An antibody Fv against a Lachnospiraceae poly(A) polymerase

The target, a poly(A) polymerase from Lachnospiraceae or possibly one domain of it: MKLKKNINVQAFLETVKKCDGNVYFKTIEGDQLNLKSLLSQYILVSIIENRELIRNGIIEYSMEADAPMLAQFLE

The starting antibody Fv: VH: QVQLQESGPGLVKPSQTLSLTCSFSGFSLSSSSMGAGWIRQPSGKGLEWLAHIIGNDKKHYNPSLKSRLTISKDTSKNQVSLKITSVTAADTAVYFCAHGYYYHRAASYWGQGTLVTVSS VL: DIQMTQSTSSLSASVGDRVTITCRASQSGIIILNWYQQKPGKAVKLLIYYADRLQSGVPSRFSGSGSGTDYTLTISSLQQEDFATYFCQQGSIGSWTFGQGTKLEIK

Predicted starting complex, target first:
Amino acid sequence: MKLKKNINVQAFLETVKKCDGNVYFKTIEGDQLNLKSLLSQYILVSIIENRELIRNGIIEYSMEADAPMLAQFLE
Amino acid sequence: QVQLQESGPGLVKPSQTLSLTCSFSGFSLSSSSMGAGWIRQPSGKGLEWLAHIIGNDKKHYNPSLKSRLTISKDTSKNQVSLKITSVTAADTAVYFCAHGYYYHRAASYWGQGTLVTVSS
Amino acid sequence: DIQMTQSTSSLSASVGDRVTITCRASQSGIIILNWYQQKPGKAVKLLIYYADRLQSGVPSRFSGSGSGTDYTLTISSLQQEDFATYFCQQGSIGSWTFGQGTKLEIK
């Protein structure tokens, strides 16, 4: 699953906080950021303007019950 | 394999401009997820970050030195350069170039370093 | 900016020992903390990034931990090639700072 173009990053991270499971941003280089952690949220916000890095990244979530809330941000 | 090689003048007189070049092999400076930069170490002392540049040409400088530093890249030569103006004896150090994924906020690969002495 | 302090400048140990090296930040908050190894005549090597993630190609006897202001690098069973100087570094945008280093010497 990939992030949609031009999403509101703050709204996305607020939605991640409401998820029951983990939500990961995975870089094309293989690094995994658990967006439940403050460090990973800080990293995501600091790189958000790097369109290539963000566009090539993948969102994964550990709990299918979280999918409906996340769907609005994913393509 | 990624390799980095620093090239510098060895000796510079006070008040002159110090120019350094780093040549890279085994990767391209054009990737927006990659950065390259400079770190120095005076003899028997700690490490001091100077500057870095990333693939989309965004630049960051050590705030205490910013007015004297210029970092640039030449993608056709696969090189990154640093200039330090108005040098003094305090600029005597081993100068390292380094590179890595910029979102790690870390220097993943380093050159061997080149000694620059500022002597009147 | 954030100052990084390594209170121990040198440490003696024997092959096979468990060694810990500490690093303290001058400020609390979200800190991106990395560890490096420096040996004479060799390129500096990144060991740990994001406080606890092992860099590719680094032996698993190295590990990192910590949060807030206090961070550690651990070598679980010291090897001959591990005698070196170790630095911590924080990686805030536009203001990287390094600790002073801890030299690990043969006992």

Residues are numbered sequentially along each chain. All structures and binding outcomes here come from computational prediction, and none has been measured in an experiment.

The site on the target has a largely hydrophobic helical face, including L39, Y42, I43, S46 and I47, followed by N50, E52 and L53. Beside it, a stretch of strand and loop presents T27, Q32, L33 and the acidic E29 and D31. In the starting design, heavy-chain residues 101 to 105 of CDR-H3 span both surfaces, while heavy-chain S32 and S33 of CDR-H1 form hydrogen bonds nearby. Light-chain I30, I32 and Y50 rest on the helical face, and light-chain Y49 and R53 hydrogen-bond to target D31 and the Q32 backbone, respectively. Each step is made from the current lead and compared with it.

Step 1, heavy-chain Y102Q in CDR-H3, ranks far worse. The tyrosine lies against target I47, whereas the glutamine variant cannot be placed reliably on the target. A flexible amide is probably a poor substitute for a broad ring on this hydrophobic surface. The starting design remains the current lead.

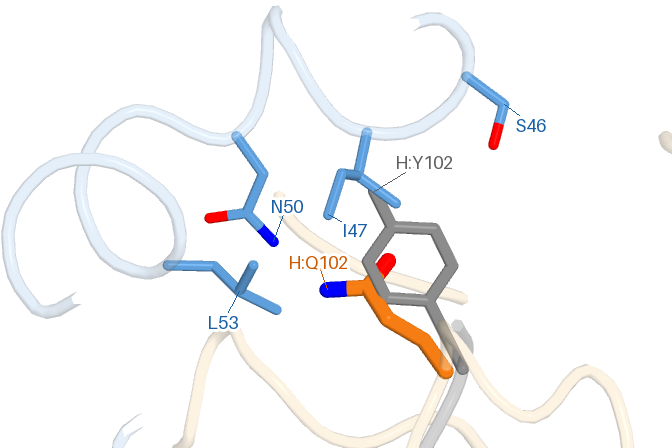
Heavy-chain Y102Q laid onto the earlier design's pose, with the old side chain in gray, the new one in orange and target S46, I47, N50 and L53 in blue. Here and below, any dashes link polar atoms that lie close in one sampled model; the text follows the consensus of the predictions, so the two can differ.

Step 2, heavy-chain R105H in the same loop, gives a predicted gain and becomes the current lead. Arginine hydrogen-bonds to target S46, while histidine only grazes target I43. These contacts do not explain the gain, although a compact, mostly neutral ring may suit the helical face better than a long cation.

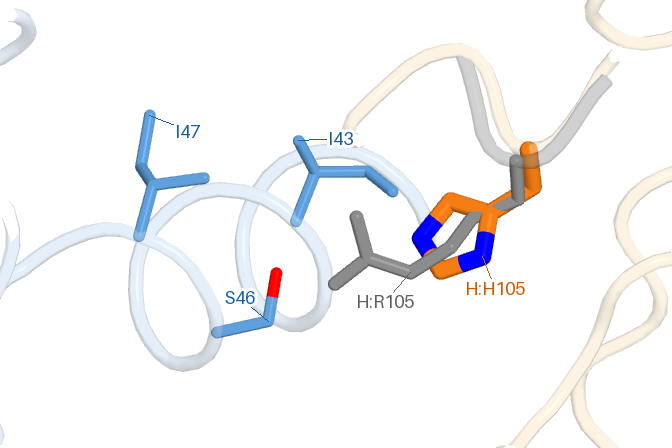
Heavy-chain R105H with target I43, S46 and I47.

In step 3, light-chain Y50R in CDR-L2 brings a large predicted loss and is dropped. The tyrosine covers target I43, and with arginine the prediction settles on no dependable arrangement. The likely cost is the removal of an aromatic face from a nonpolar contact.

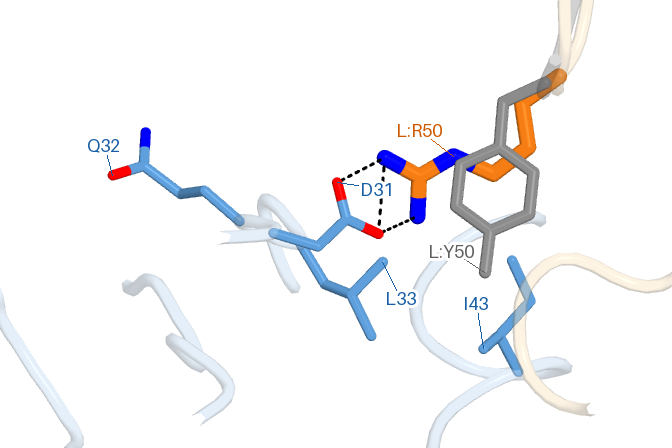
Light-chain Y50R with target D31, Q32, L33 and I43.

Step 4, heavy-chain S33L in CDR-H1, leaves the ranking about level. In the current lead the serine sits against target L53, and leucine extends the contact to target E52. The extra bulk appears to be tolerated without benefit, and serine stays.

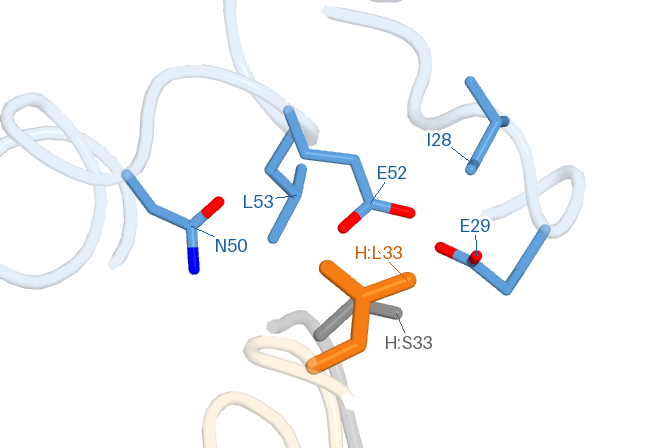
Heavy-chain S33L among target I28, E29, N50, E52 and L53.

Step 5, heavy-chain Y103F in CDR-H3, ranks worse and is not kept. Tyrosine lies against target T27, I47 and L53 and hydrogen-bonds to E29. Phenylalanine keeps target T27 and I47 and reaches F25, L33 and I43, but loses L53 and the bond. Since the two side chains differ only by a hydroxyl, that polar anchor seems to be worth more than the new hydrophobic contacts.

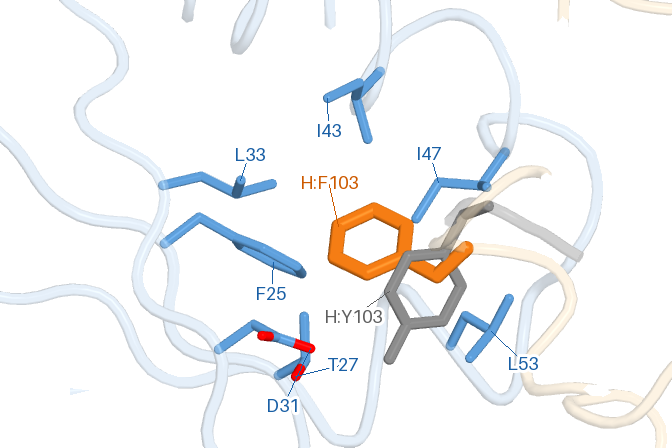
Heavy-chain Y103F with target F25, T27, D31, L33, I43, I47 and L53.

Step 6 combines heavy-chain H104K/H105F and ranks better, so both swaps pass into the current lead. At 104, a histidine hydrogen-bonded to target D31 gives way to a lysine that only brushes it but carries a complementary charge. At 105, a marginal contact with target I43 spreads to Y42 and S46. Elsewhere, heavy-chain S31 gains a hydrogen bond to target E52, and light-chain R53 loses a salt bridge to target D31. This step alone cannot divide the credit.

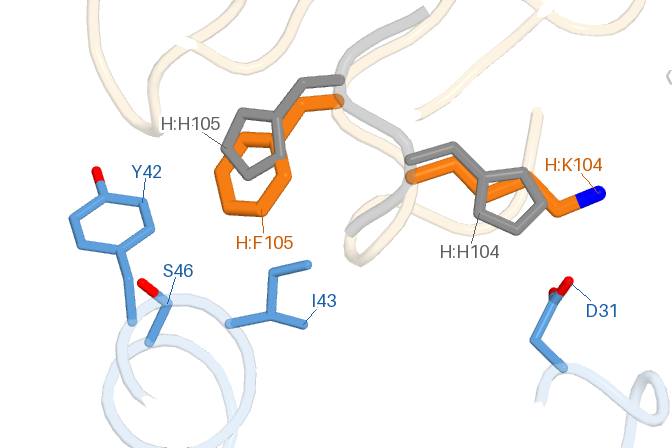
Heavy-chain H104K/H105F with target D31, Y42, I43 and S46.

Step 7, the reversal heavy-chain F105H, makes no clear difference. Histidine hydrogen-bonds to target S46 in place of phenylalanine's glancing contacts. Either ring serves, which suggests that the lysine accounts for most of the previous gain. The current lead keeps phenylalanine.

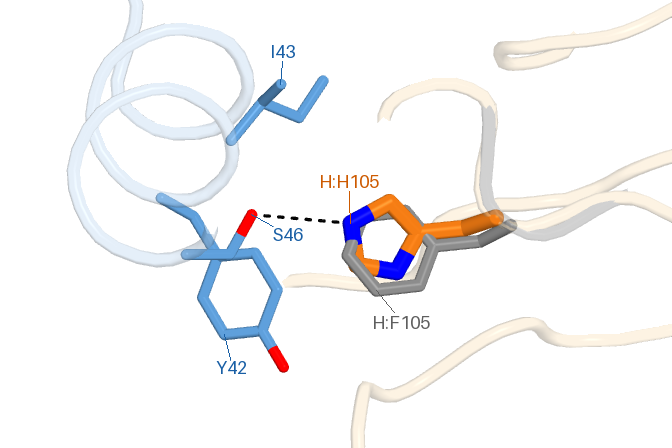
Heavy-chain F105H beside target Y42, I43 and S46.

Step 8, heavy-chain S31T/F105R, produces a predicted loss, and neither swap is kept. In CDR-H1, threonine stays near target E52 but lacks serine's hydrogen bond to it. Arginine bonds to target S46, while heavy-chain Y102 loses its hold on target N50. The result agrees with the preference for a ring in step 2, but either swap could be responsible.

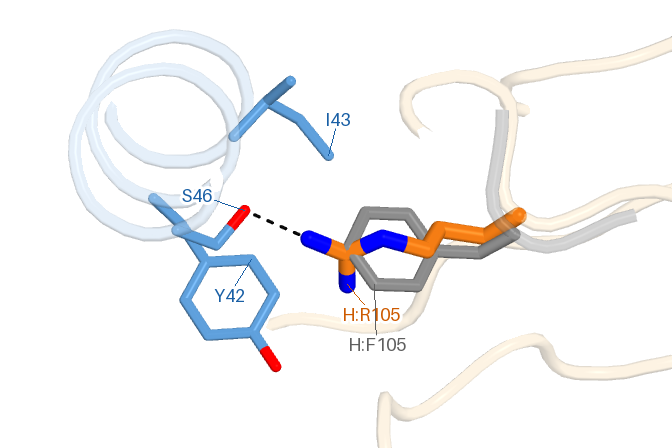
Heavy-chain F105R beside target Y42, I43 and S46.

In step 9, light-chain I30P in CDR-L1 ranks better and is carried forward. Isoleucine meets target L38, L39 and Y42, and proline retains L39 and Y42. The heavy chain also shifts: its S33 and Y103 gain contacts with target E29, while its S31 and the backbone of its S32 lose hydrogen bonds to target E52. The smaller local footprint does not explain the gain. Proline may instead restrain the loop in a shape that seats the Fv more favorably.

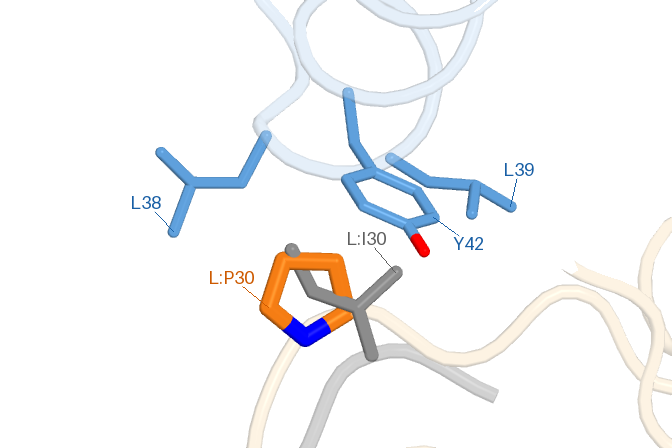
Light-chain I30P with target L38, L39 and Y42.

Step 10, heavy-chain S32R in CDR-H1, ranks worse and is set aside. Serine hydrogen-bonds to target E52 through its side chain and to target N50 through its backbone. Arginine still lies against E52 but bonds to both residues only through its backbone, and heavy-chain S33 loses its bond to target E29. A small, well-placed hydroxyl apparently suits this spot better than a bulky opposite charge.

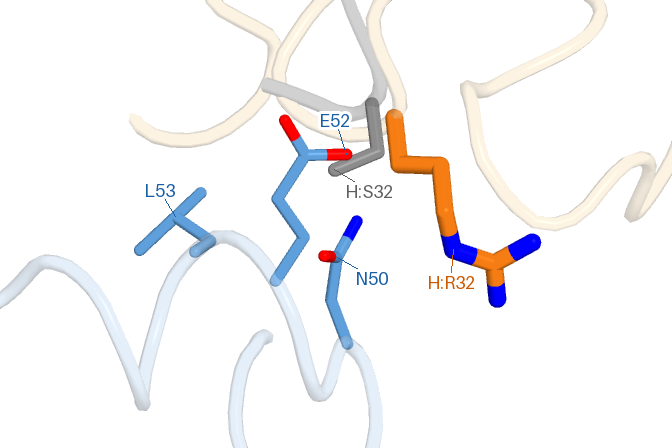
Heavy-chain S32R with target N50, E52 and L53.

Step 11, heavy-chain Y101E/light-chain S92V, is a predicted loss and leaves the current lead unchanged. Like the tyrosine, glutamate rests against target E29, but it also brings a negative charge close to target D31. In CDR-L3, valine skims target Y42 much as serine does. Charge repulsion is a plausible cost, though the pairing does not isolate it.

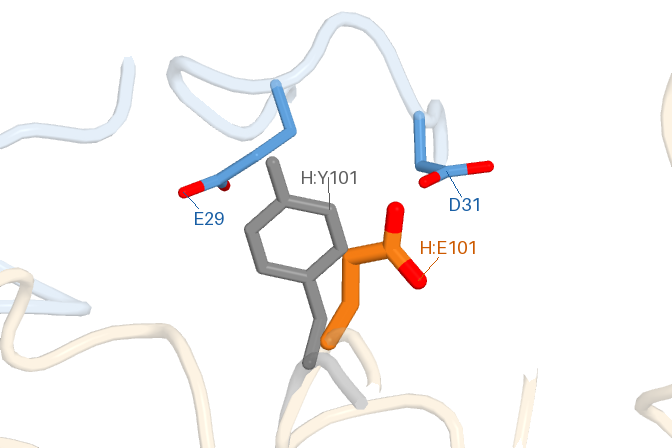
Heavy-chain Y101E with target E29 and D31.

Step 12 makes light-chain S92V alone, and it too ranks worse and is discarded. Valine now presses more fully against target Y42. Across the interface, heavy-chain S32 gains a backbone bond to target E52, and heavy-chain S33 loses its bond to target E29. The branched side chain may disturb how the Fv sits. Because valine is costly by itself, the previous loss cannot be assigned to the glutamate.

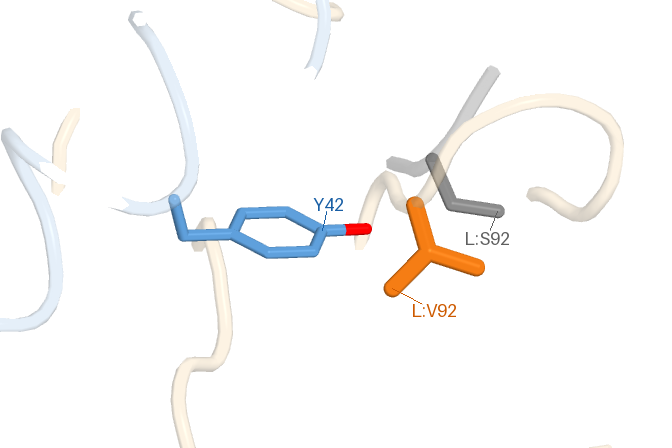
Light-chain S92V beside target Y42.

Step 13 repeats light-chain Y50R on the current lead and gives a predicted loss. Tyrosine here covers target L33 and I43. Arginine forms a salt bridge with target D31, bonds to the Q32 backbone and lies along L33 and L39. However, it leaves I43, and heavy-chain Y103 loses its hydrogen bond to target D31. The new polar contacts seem not to repay what they displace, and tyrosine stays.

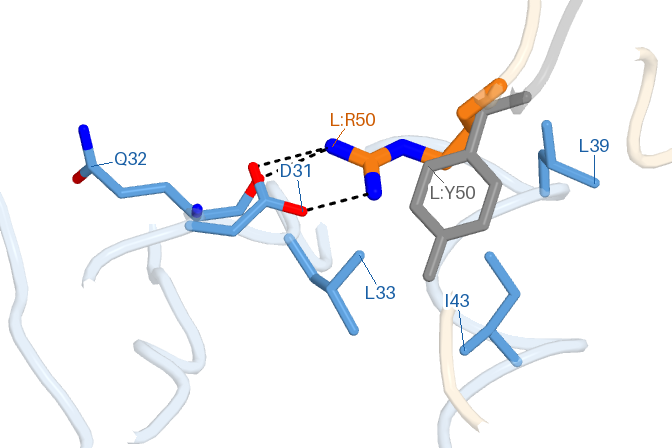
Light-chain Y50R with target D31, Q32, L33, L39 and I43.

Step 14, heavy-chain K104R in CDR-H3, ranks better and becomes the current lead. Where lysine hardly reaches target D31, arginine forms a salt bridge with it, and neighboring heavy-chain Y103 gains a hydrogen bond to target E29. The charge is unchanged, so the advantage probably lies in geometry: arginine is longer, and its flat guanidinium group pairs well with a carboxylate.

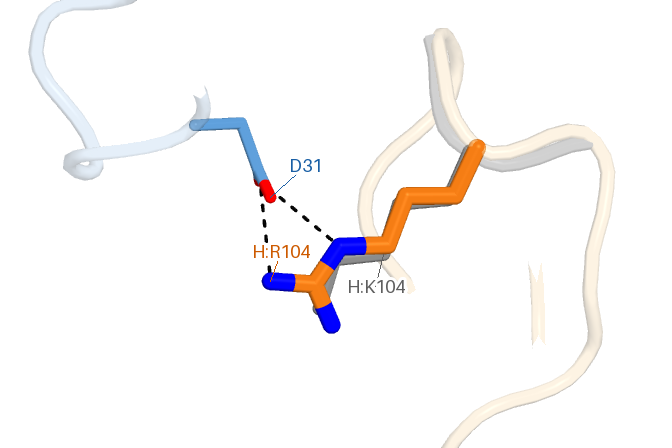
Heavy-chain K104R beside target D31.

With step 15, light-chain Y50D, comes a large predicted loss, and the swap is dropped. Tyrosine's contacts with target L33 and I43 give way to a complex too uncertain to interpret. Aspartate is presumably too short and polar to cover these residues, and nearby target D31 may repel it. Charges of both signs now rank below the aromatic ring here.

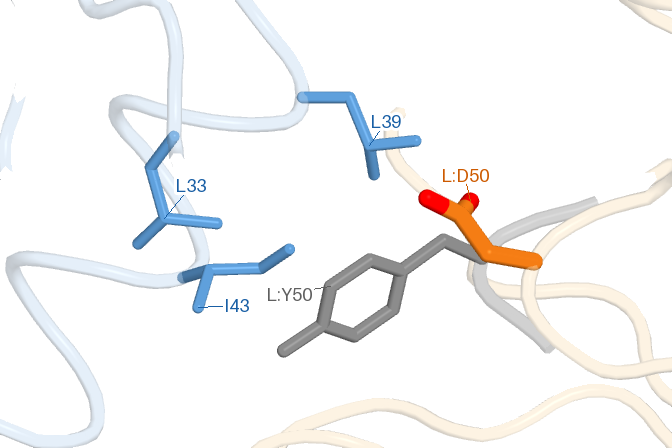
Light-chain Y50D with target L33, L39 and I43.

Step 16, heavy-chain I54S in CDR-H2, ranks about the same. Isoleucine only grazes target N50, and serine makes no consistent contact. Heavy-chain S32 loses its bond to target E52 and light-chain I93 its contact with target S46, without evident cost. The position appears peripheral, and isoleucine is retained.

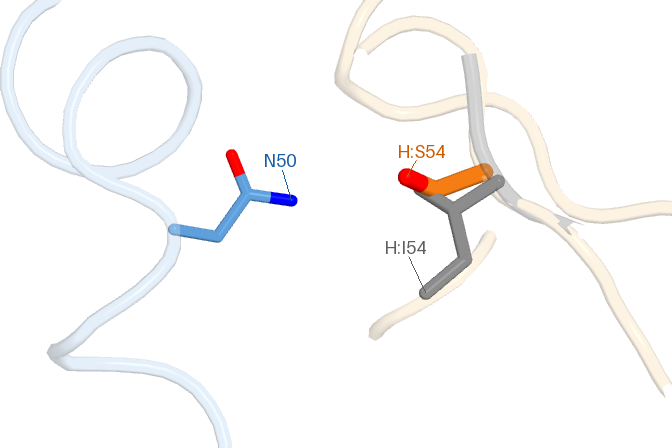
Heavy-chain I54S with target N50.

Step 17 returns to heavy-chain S32R, which this time ranks far worse and is again rejected. Arginine keeps contact with target E52 but loses the hydrogen bonds to both E52 and N50. A new salt bridge from heavy-chain K58 to target E49 does not compensate. Since step 16 loses the E52 bond without penalty, poor accommodation of the large side chain is a likelier cause than that bond alone.

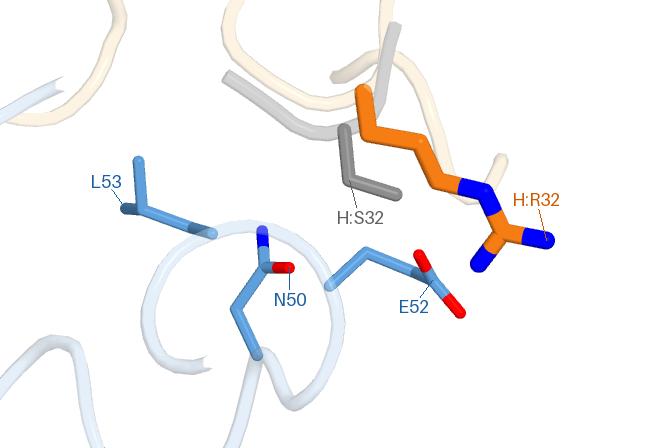
Heavy-chain S32R among target N50, E52 and L53.

Step 18, heavy-chain F105M/light-chain S92D, gives a large predicted loss, and neither swap is adopted. In the current lead, phenylalanine rests on target S46 and I47, which methionine only brushes. Aspartate turns serine's faint contact with target Y42 into a hydrogen bond. Losing the ring or placing a charge against the largely nonpolar face could each be costly, and the two effects cannot be separated.

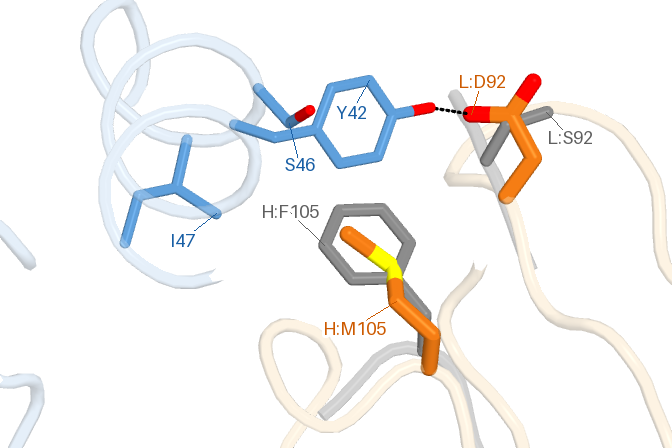
Heavy-chain F105M/light-chain S92D with target Y42, S46 and I47.

The best design overall is the lead from step 14, which differs from the start by heavy-chain H104R/R105F and light-chain I30P. It ranks far better than the starting design, and its interface is predicted with confidence.

Its sequence: VH: QVQLQESGPGLVKPSQTLSLTCSFSGFSLSSSSMGAGWIRQPSGKGLEWLAHIIGNDKKHYNPSLKSRLTISKDTSKNQVSLKITSVTAADTAVYFCAHGYYYRFAASYWGQGTLVTVSS VL: DIQMTQSTSSLSASVGDRVTITCRASQSGPIILNWYQQKPGKAVKLLIYYADRLQSGVPSRFSGSGSGTDYTLTISSLQQEDFATYFCQQGSIGSWTFGQGTKLEIK

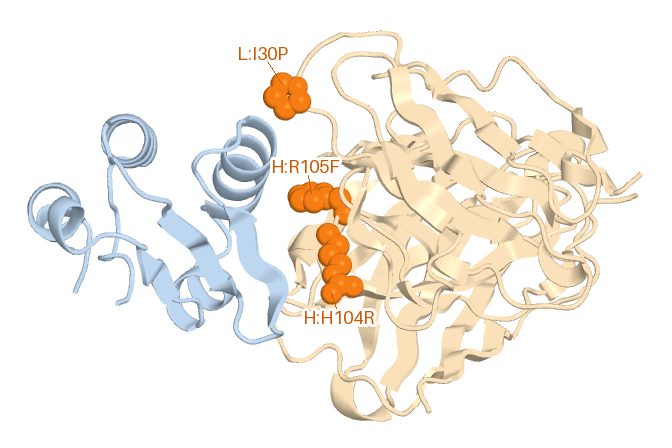
The whole final complex, with the target in pale blue, the Fv in pale orange and the side chains that differ from the start as orange spheres.

Against this target, the predictions favor a CDR-H3 that is polar toward the acidic patch and aromatic toward the helical face. Heavy-chain Y103 offers its hydroxyl to the region of target T27, E29 and D31, and heavy-chain 104 does best as an arginine paired with D31. Heavy-chain Y102 covers target I47, while heavy-chain 105 favors a ring near target S46, with phenylalanine and histidine about equal where compared. Around this core, the preferred residues are tyrosine at light-chain 50 over target L33 and I43, proline at light-chain 30 beside target Y42, and small serines at heavy-chain 32 and light-chain 92. Heavy-chain 33 and 54 tolerate the swaps tried.

The predictions disfavor trading the tyrosines at heavy-chain 102 and light-chain 50 for polar or charged side chains, removing the hydroxyl of heavy-chain Y103, and crowding heavy-chain 32 or light-chain 92. An added hydrogen bond or salt bridge is no assurance of stronger predicted binding. Positive charge is favored where it reaches target D31 while leaving the surrounding aromatic contacts in place.